The target is a bacterial UPF0175 family protein.

Target sequence: MTLVIPDEILLEARLSPSELRVELAVYLYEKKRISIGKARKMAGLSLIDFQKALTQRNVYIHYDVIELETDLKNLNLT

Starting minibinder: MTISEKMREAMEKNPDFKKFVKRWVEKWLDDDDADEDLEELLDAVDNFTNGPGSILKRIFEKLLSIVESQ

Predicted complex (target, then binder):
């Protein structure tokens, strides 16, 4: 399944396809619909550049120290 | 040594640690390409500086503290 957006819509919105891709990726990540890895690949950005795009839009990475401690237990490193 | 250099050295010396880090990357990023993703995270970790957005650096620091205490 492929999303096609007409050029006249993008021209009216003053968005390039790559800019729209970044906006969609940030939106889907913010709404917890996709992981950060899939979002940055959708945006066509490195992880560091995608993190910058999130910061510019006041979106924070959805991972914290509590989740890290849980993962450490579940993956048996400790 | 930088965090990335310490992580690479630790993974080279401890295959079980490397396996764990790769499993963690697969879980966190939910992505088919964990090897490429891990390499990118290592290249970036020294540049994830300062403030709430530096969770990657804190994660790697925690992982290093665990493996170094063994």
């Amino acid at each position: 399944m492929t999303l096609v957006i007409p050029d006249e819509i993008l021209l009216e919105a003053r968005l390039s396809p790559s800019e729209l891709r970044v906006e969609l990726a940030v939106y889907l990540y913010e709404k917890k619909r996709i992981s950060i890895g899939k979002a940055r690949k959708m945006a066509g950005l490195s992880l560091i550049d995608f993190q910058k795009a999130l910061t510019q839009r006041n979106v924070y990475i959805h991972y914290d120290v509590i989740e890290l401690e849980t993962d450490l237990k579940n993956l048996n490193l400790t | 040594m930088t965090i990335s250099e310490k992580m690479r050295e630790a993974m080279e010396k401890n295959p079980d640690f490397k396996k764990f880090v790769k499993r963690w990357v697969e879980k966190w990023l939910d992505d088919d390409d964990a090897d490429e993703d891990l390499e990118e995270l290592l290249d970036a970790v020294d540049n994830f500086t300062n403030g709430p957005g530096s969770i990657l650096k804190r994660i790697f620091e925690k992982l290093l503290s665990i493996v170094e205490s063994q």

All structures and binding outcomes here are computer predictions, not measurements.

## Trial 1: P52I

Due to P52I, the predicted interaction was reinforced. The binder's Pro52, in helix 4, had no consistent contact with the target, whereas Ile52 settled against target Gln51 and Ile61. A branched hydrophobic side chain probably reached surface that the compact proline ring covered poorly. The gain came although binder Phe48 left target Gln51 and binder Ile66 left target Leu72. This design became the baseline.

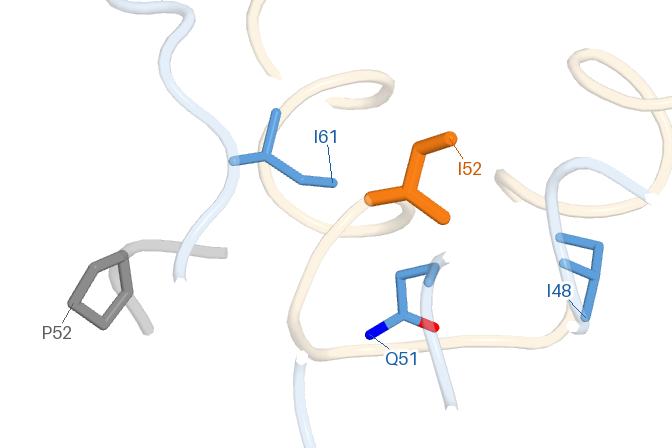
P52I near target Ile48, Gln51 and Ile61, with the old binder laid onto the new pose, the old side chain gray, the new one orange and target residues blue. Throughout, dashed lines are the polar contacts of just the one model drawn; the discussion ignores those that don't recur across predictions.

## Trial 2: W28N/D35E

Under W28N/D35E, predicted binding was far worse. Binder Trp28, in helix 2, had rested on target Tyr63, while Asp35 in binder helix 3 had no regular partner. The variant could not be placed reliably. Trading a large aromatic for a small polar amide seems the likelier cause, but the edits were not separated.

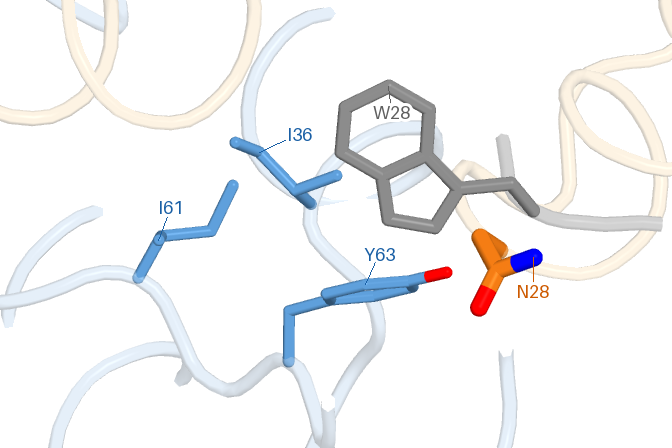
W28N beside target Ile36, Ile61 and Tyr63.

## Trial 3: W28S/L29D/I55Y

Against the target, the W28S/L29D/I55Y form was predicted to perform far worse than the baseline. Binder Trp28 had touched target Tyr63, binder Leu29 had covered target Gly37 and Leu47, and binder Ile55 had met target Ile61 and Tyr63. No dependable pose emerged. Serine removes nonpolar surface, aspartate is costly to bury and tyrosine needs extra room, so any of them could have contributed.

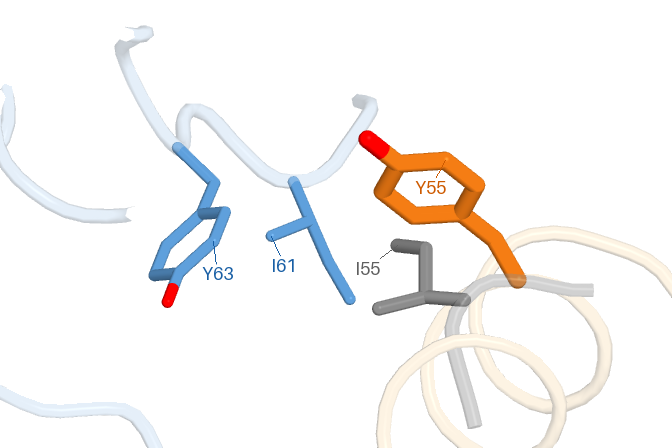
I55Y beside target Ile61 and Tyr63.

## Trial 4: I59Q

When I59Q was applied, binding was expected to weaken. Ile59, in binder helix 4, had lain against target Tyr63 and Leu68. The variant's placement was uncertain, but a reasonable inference is that glutamine's amide, which needs water or hydrogen bond partners, suited this greasy patch poorly.

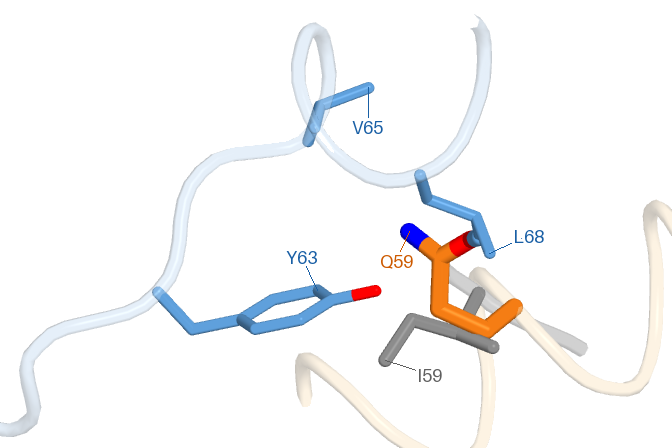
I59Q near target Tyr63, Val65 and Leu68.

## Trial 5: D16A/W28M/L63Y

D16A/W28M/L63Y rendered the binder more potent in the prediction, and all three edits entered the baseline. Binder Met28 kept tryptophan's contact with target Tyr63, suggesting that a flexible nonpolar chain could stand in for the ring. In helix 4, binder Leu63 had only grazed target Leu72, and its tyrosine replacement leaned on target Leu75. Binder position 16 stayed out of regular contact.

Binder Phe17 also reached target Leu75, while binder Ile55 left target Ile61. No single edit can take the credit.

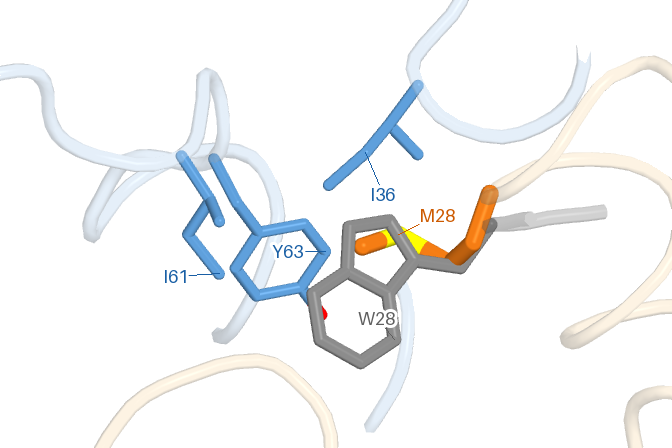
W28M beside target Ile36, Ile61 and Tyr63.

## Trial 6: E40L

The verdict on E40L was a predicted loss. Glu40, in binder helix 3, had nestled against target Ser46, Leu47 and Ile48, hydrogen bonding to the backbone of the latter two. They begin a helix, where exposed backbone NH groups welcome a carboxylate. Leucine's side chain cannot accept such bonds, and it found no lasting contact, so losing this helix cap probably explains the drop.

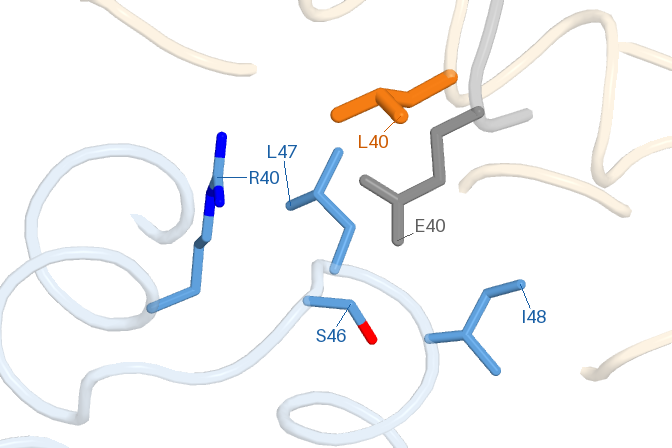
E40L near target Arg40, Ser46, Leu47 and Ile48.

## Trial 7: D43S/F48E

Due to D43S/F48E, the modelled interaction was strengthened, and both edits were carried forward. Binder position 43, in helix 3, had no stable target contact before or after. The binder's loop residue Phe48 had touched target Ile48, a contact that Glu48 gave up.

The edited residues' own contacts therefore do not explain the gain. It may have been indirect, since binder Ala16 and Phe17 picked up target Leu77 and binder Asp37 picked up target Leu47, though other contacts were lost.

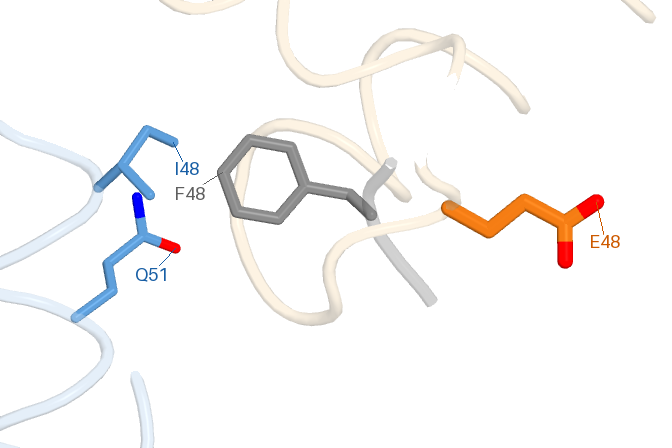
F48E beside target Ile48 and Gln51.

## Trial 8: M28G/L41V/K62R

Under M28G/L41V/K62R, computed binding was much worse. Binder Gly28 only brushed target His62 and Tyr63, and binder Val41 scarcely reached target Leu47, where leucine had sat. Binder Arg62 formed a salt bridge with target Glu69 and kept lysine's contact with target Leu72, but not Leu75. Binder Trp24 and Lys27 also lost target Asp71. Shrinking two hydrophobic side chains, with glycine perhaps loosening helix 2, plausibly outweighed the new charge pair.

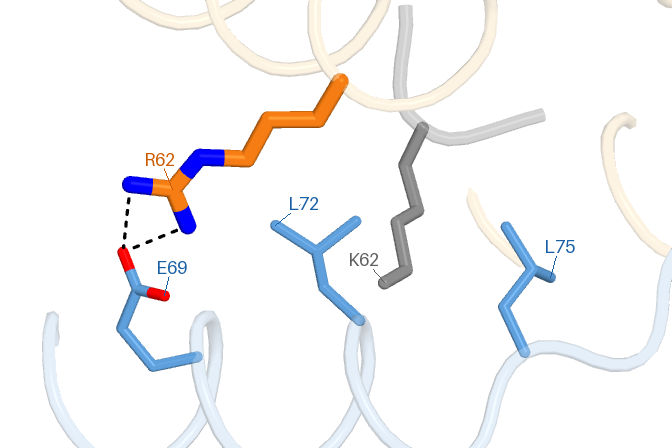
K62R near target Glu69, Leu72 and Leu75.

## Trial 9: E40W

The E40W form performed far worse than the baseline in the prediction. Binder Trp40 still touched target Ser46, but glutamate's hydrogen bonds to that serine and to the backbone of target Leu47 and Ile48 were gone. The indole cannot cap the target helix as a carboxylate does, and its bulk may have added to the cost.

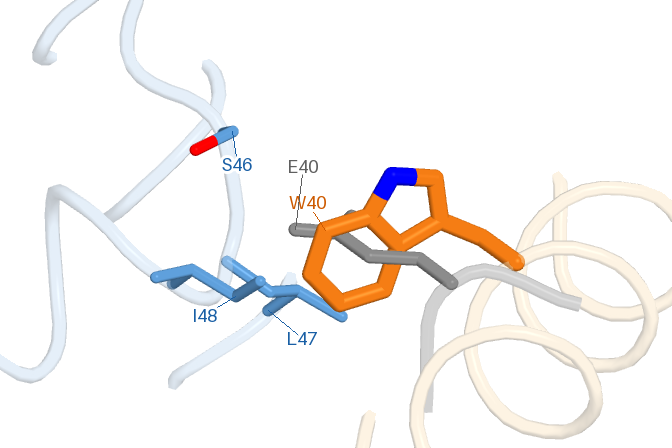
E40W beside target Ser46, Leu47 and Ile48.

## Trial 10: D30H/I59V/Y63E

With D30H/I59V/Y63E applied, binding was expected to weaken sharply. The binder's loop residue Asp30 had held target Lys38 through a salt bridge and a backbone hydrogen bond, whereas His30 simply rested on target Ser35. Binder Val59 met target Leu68, where isoleucine had been skimming target Leu72 and Leu75. Binder position 63 traded packing against target Leu77 for a hydrogen bond to target Asn76. Lost charge pairing or lost aromatic surface could each have mattered.

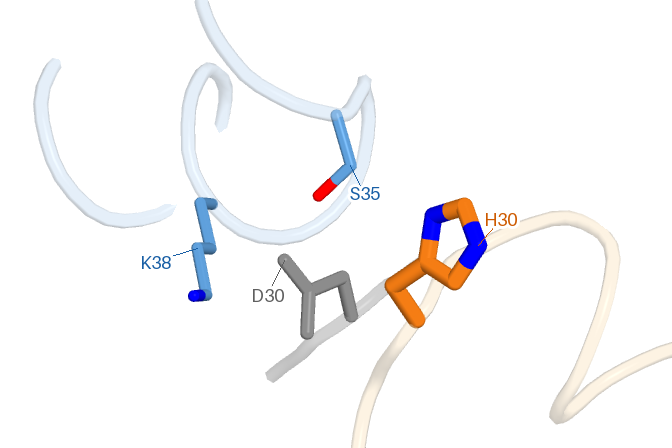
D30H near target Ser35 and Lys38.

## Trial 11: A16L/E40V

A16L/E40V left the binder less potent than the baseline, as modelled. Binder Ala16 had contacted target Leu77, yet the larger leucine only grazed target Thr78. Binder Val40 kept a nonpolar contact with target Ile48 but none of glutamate's hydrogen bonds. That fits the earlier results at position 40, although A16L may share the blame.

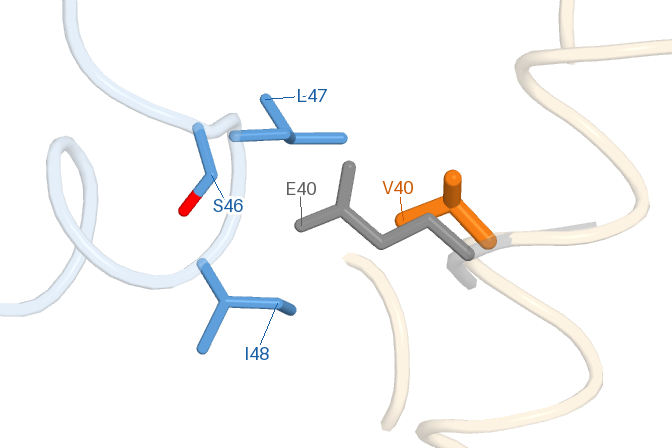
E40V beside target Ser46, Leu47 and Ile48.

## Trial 12: K27R/D30G/K62E

For K27R/D30G/K62E, the verdict was a predicted gain, and this became the baseline. Binder Arg27 preserved the salt bridge to target Asp71. Binder Glu62 lay against target Leu72 and Leu75 as lysine had, which suggests that this contact used the side chain's methylene groups more than its charge.

Binder Gly30 gave up target Lys38 and made a backbone hydrogen bond to target Ser35. Nearby, target Lys41 gained a salt bridge with binder Asp31 and a backbone hydrogen bond with binder Asp33. Glycine's flexibility may have let the loop settle differently, but that edit was not tested alone.

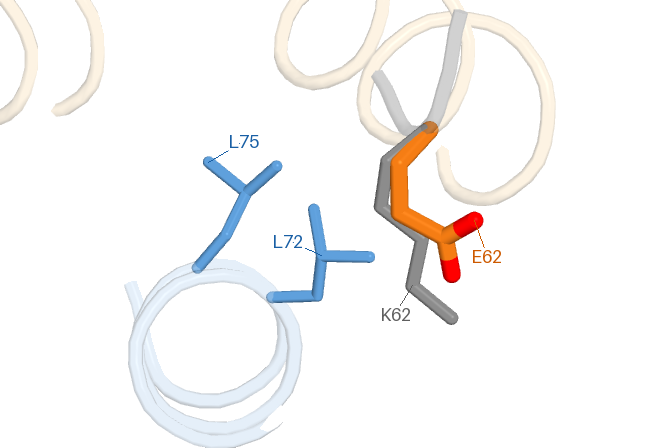
K62E beside target Leu72 and Leu75.

## Trial 13: F20L/D31F/E62D

Due to F20L/D31F/E62D, the predicted interaction was badly undermined, leaving no trustworthy pose. Phe20, in binder helix 2, had spanned target Asn74, Leu75 and Thr78. Binder Asp31 had paired with target Lys41, and binder Glu62 had reached target Leu72 and Leu75. Shortening two side chains while removing the loop's charge probably disturbed both ends of the interface.

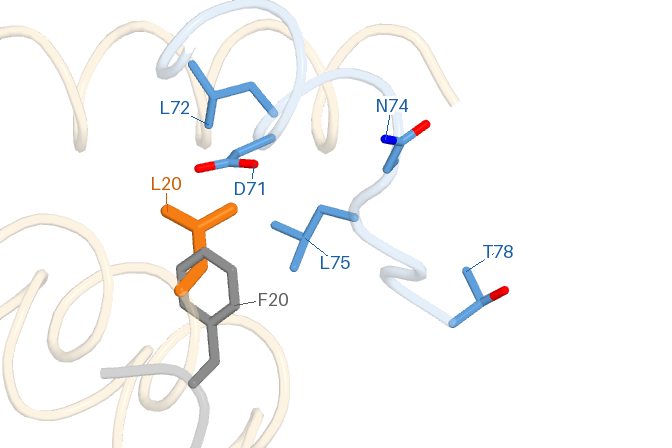
F20L near target Asp71, Leu72, Asn74, Leu75 and Thr78.

## Trial 14: E40W/I66T

Under E40W/I66T, modelled binding was far worse. Binder Trp40 again lost the capping hydrogen bonds, this time making only glancing contact with target Arg40. In helix 4, binder Thr66 hydrogen bonded to target Asn76, replacing isoleucine's packing against that residue and target Leu75. Since E40W alone had already been very costly, little can be concluded about threonine.

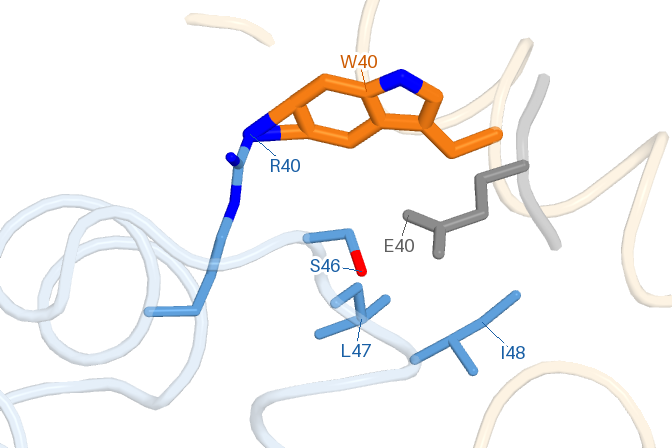
E40W near target Arg40, Ser46, Leu47 and Ile48.

## Trial 15: V25I

Against the target, the V25I form was predicted to do worse than the baseline. Neither side chain at this position in binder helix 2 consistently touched the target, so direct contacts offer no explanation. Elsewhere, target Arg40 switched its salt bridge from binder Glu36 to binder Glu40, and binder Asp37 left target Leu47. The extra carbon may have disturbed the binder's own packing.

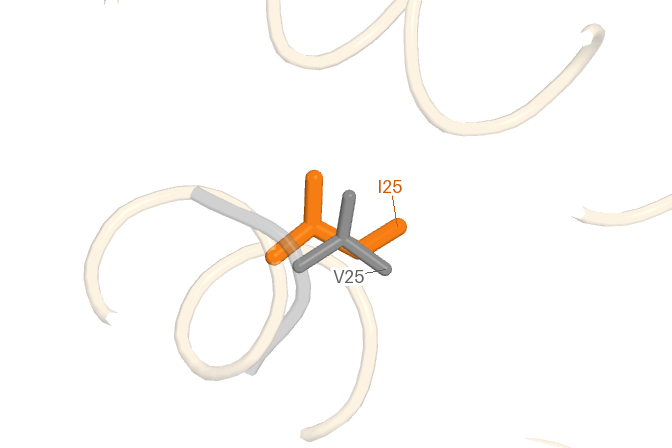
V25I, with no target residue close enough to be drawn.

## Trial 16: R58D

When R58D was applied, the computed hold on the target weakened greatly. Arg58, in binder helix 4, had leaned on target Leu68, while Asp58 kept no regular contact. Aspartate was probably too short to replace arginine's long aliphatic stem. Its negative charge may also have been unwelcome near an acidic stretch of the target that includes Glu69 and Asp71.

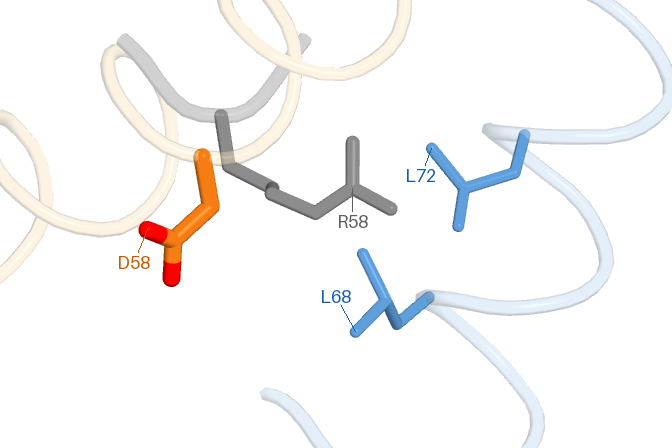
R58D beside target Leu68 and Leu72.

## Trial 17: I52A/E62Q

I52A/E62Q was predicted to make the binder far less potent, and its pose was uncertain. In the baseline, binder Ile52 sat among target Ile36, Leu47, Gln51 and Ile61, with a backbone hydrogen bond to Gln51. Alanine would leave much of that space empty. E62Q roughly preserved the size of the side chain facing target Leu72 and Leu75, making I52A the likelier, though unproven, cause.

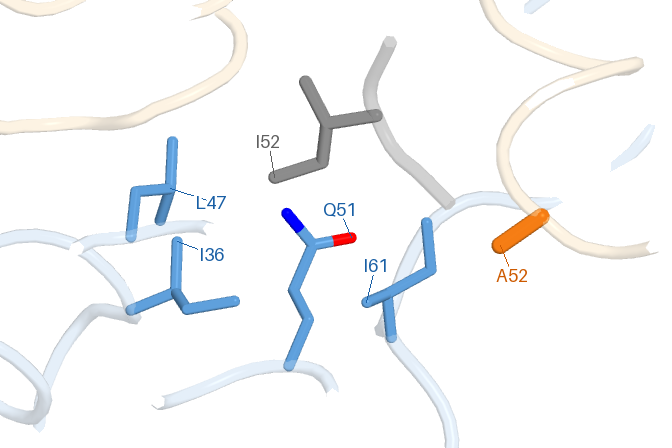
I52A among target Ile36, Leu47, Gln51 and Ile61, with the variant laid onto the earlier design's pose.

## Trial 18: M28F/G30D/I52P

The verdict on M28F/G30D/I52P was a large predicted loss, with a shifted pose. Binder Phe28 lay against target Ile36 and Ile61 instead of Tyr63. Binder Pro52 lacked isoleucine's contact with target Leu47 and its backbone hydrogen bond to target Gln51, consistent with proline having no backbone NH. Binder Asp30 regained target Lys38. The phenyl ring may have crowded the patch used by binder position 52, but the three effects cannot be separated.

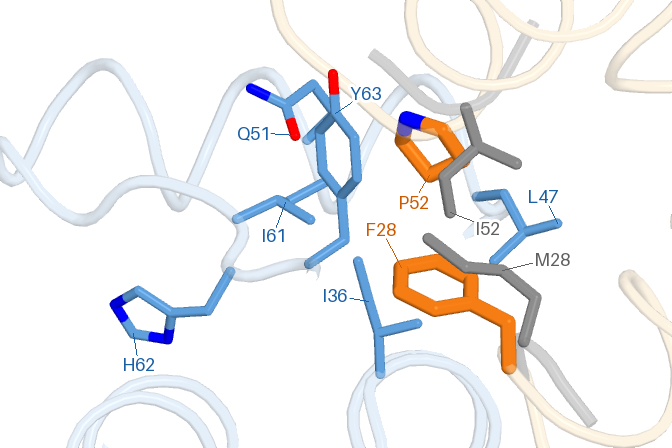
I52P and M28F near target Ile36, Leu47, Gln51, Ile61, His62 and Tyr63.

The best design overall came from trial 12, and its predicted binding was far better than that of the start. It carried D16A/K27R/W28M/D30G/D43S/F48E/P52I/K62E/L63Y.

Final sequence: MTISEKMREAMEKNPAFKKFVKRWVERMLGDDDADEDLEELLSAVDNETNGIGSILKRIFEEYLSIVESQ

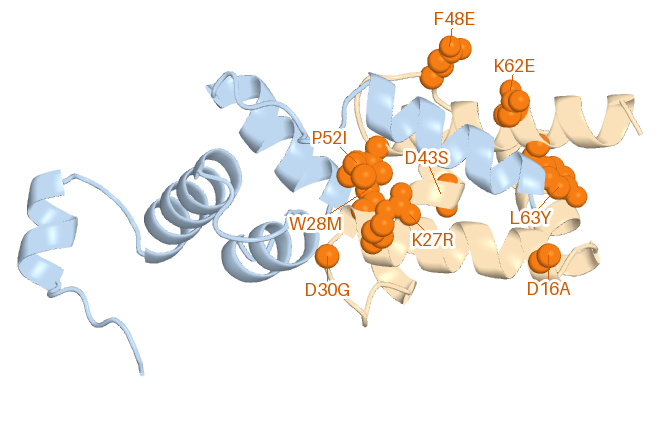
The whole final complex, with the target pale blue, the binder pale orange and side chains that differ from the start as orange spheres.

The predictions most clearly favored isoleucine at binder position 52, filling the patch around target Ile36, Leu47 and Ile61, and glutamate at binder position 40, capping the target helix at Leu47 and Ile48. Single edits also supported the binder's Arg58 over aspartate, Ile59 over glutamine and Val25 over isoleucine, although the last two made no firm target contact in the final design.

Grouped edits and the final contacts suggested the rest. Target Tyr63 was covered by the binder's hydrophobic Trp24, Met28 and Ile55, target Leu47 by binder Leu29 and Leu41, and target Leu75 by binder Phe17, Phe20, Tyr63, Ile66 and the stem of Glu62. Around these, binder Arg27 paired with target Asp71, binder Asp31 with target Lys41, and binder Glu36 and Asp37 with target Arg40.

The predictions thus favored a binder with well-filled hydrophobic contacts bordered by complementary charges. They argued against hydrophobic replacements for its Glu40, a short acid at 58 and a polar amide at 59, and, less directly, against small or polar residues at 28 and a smaller side chain at 52.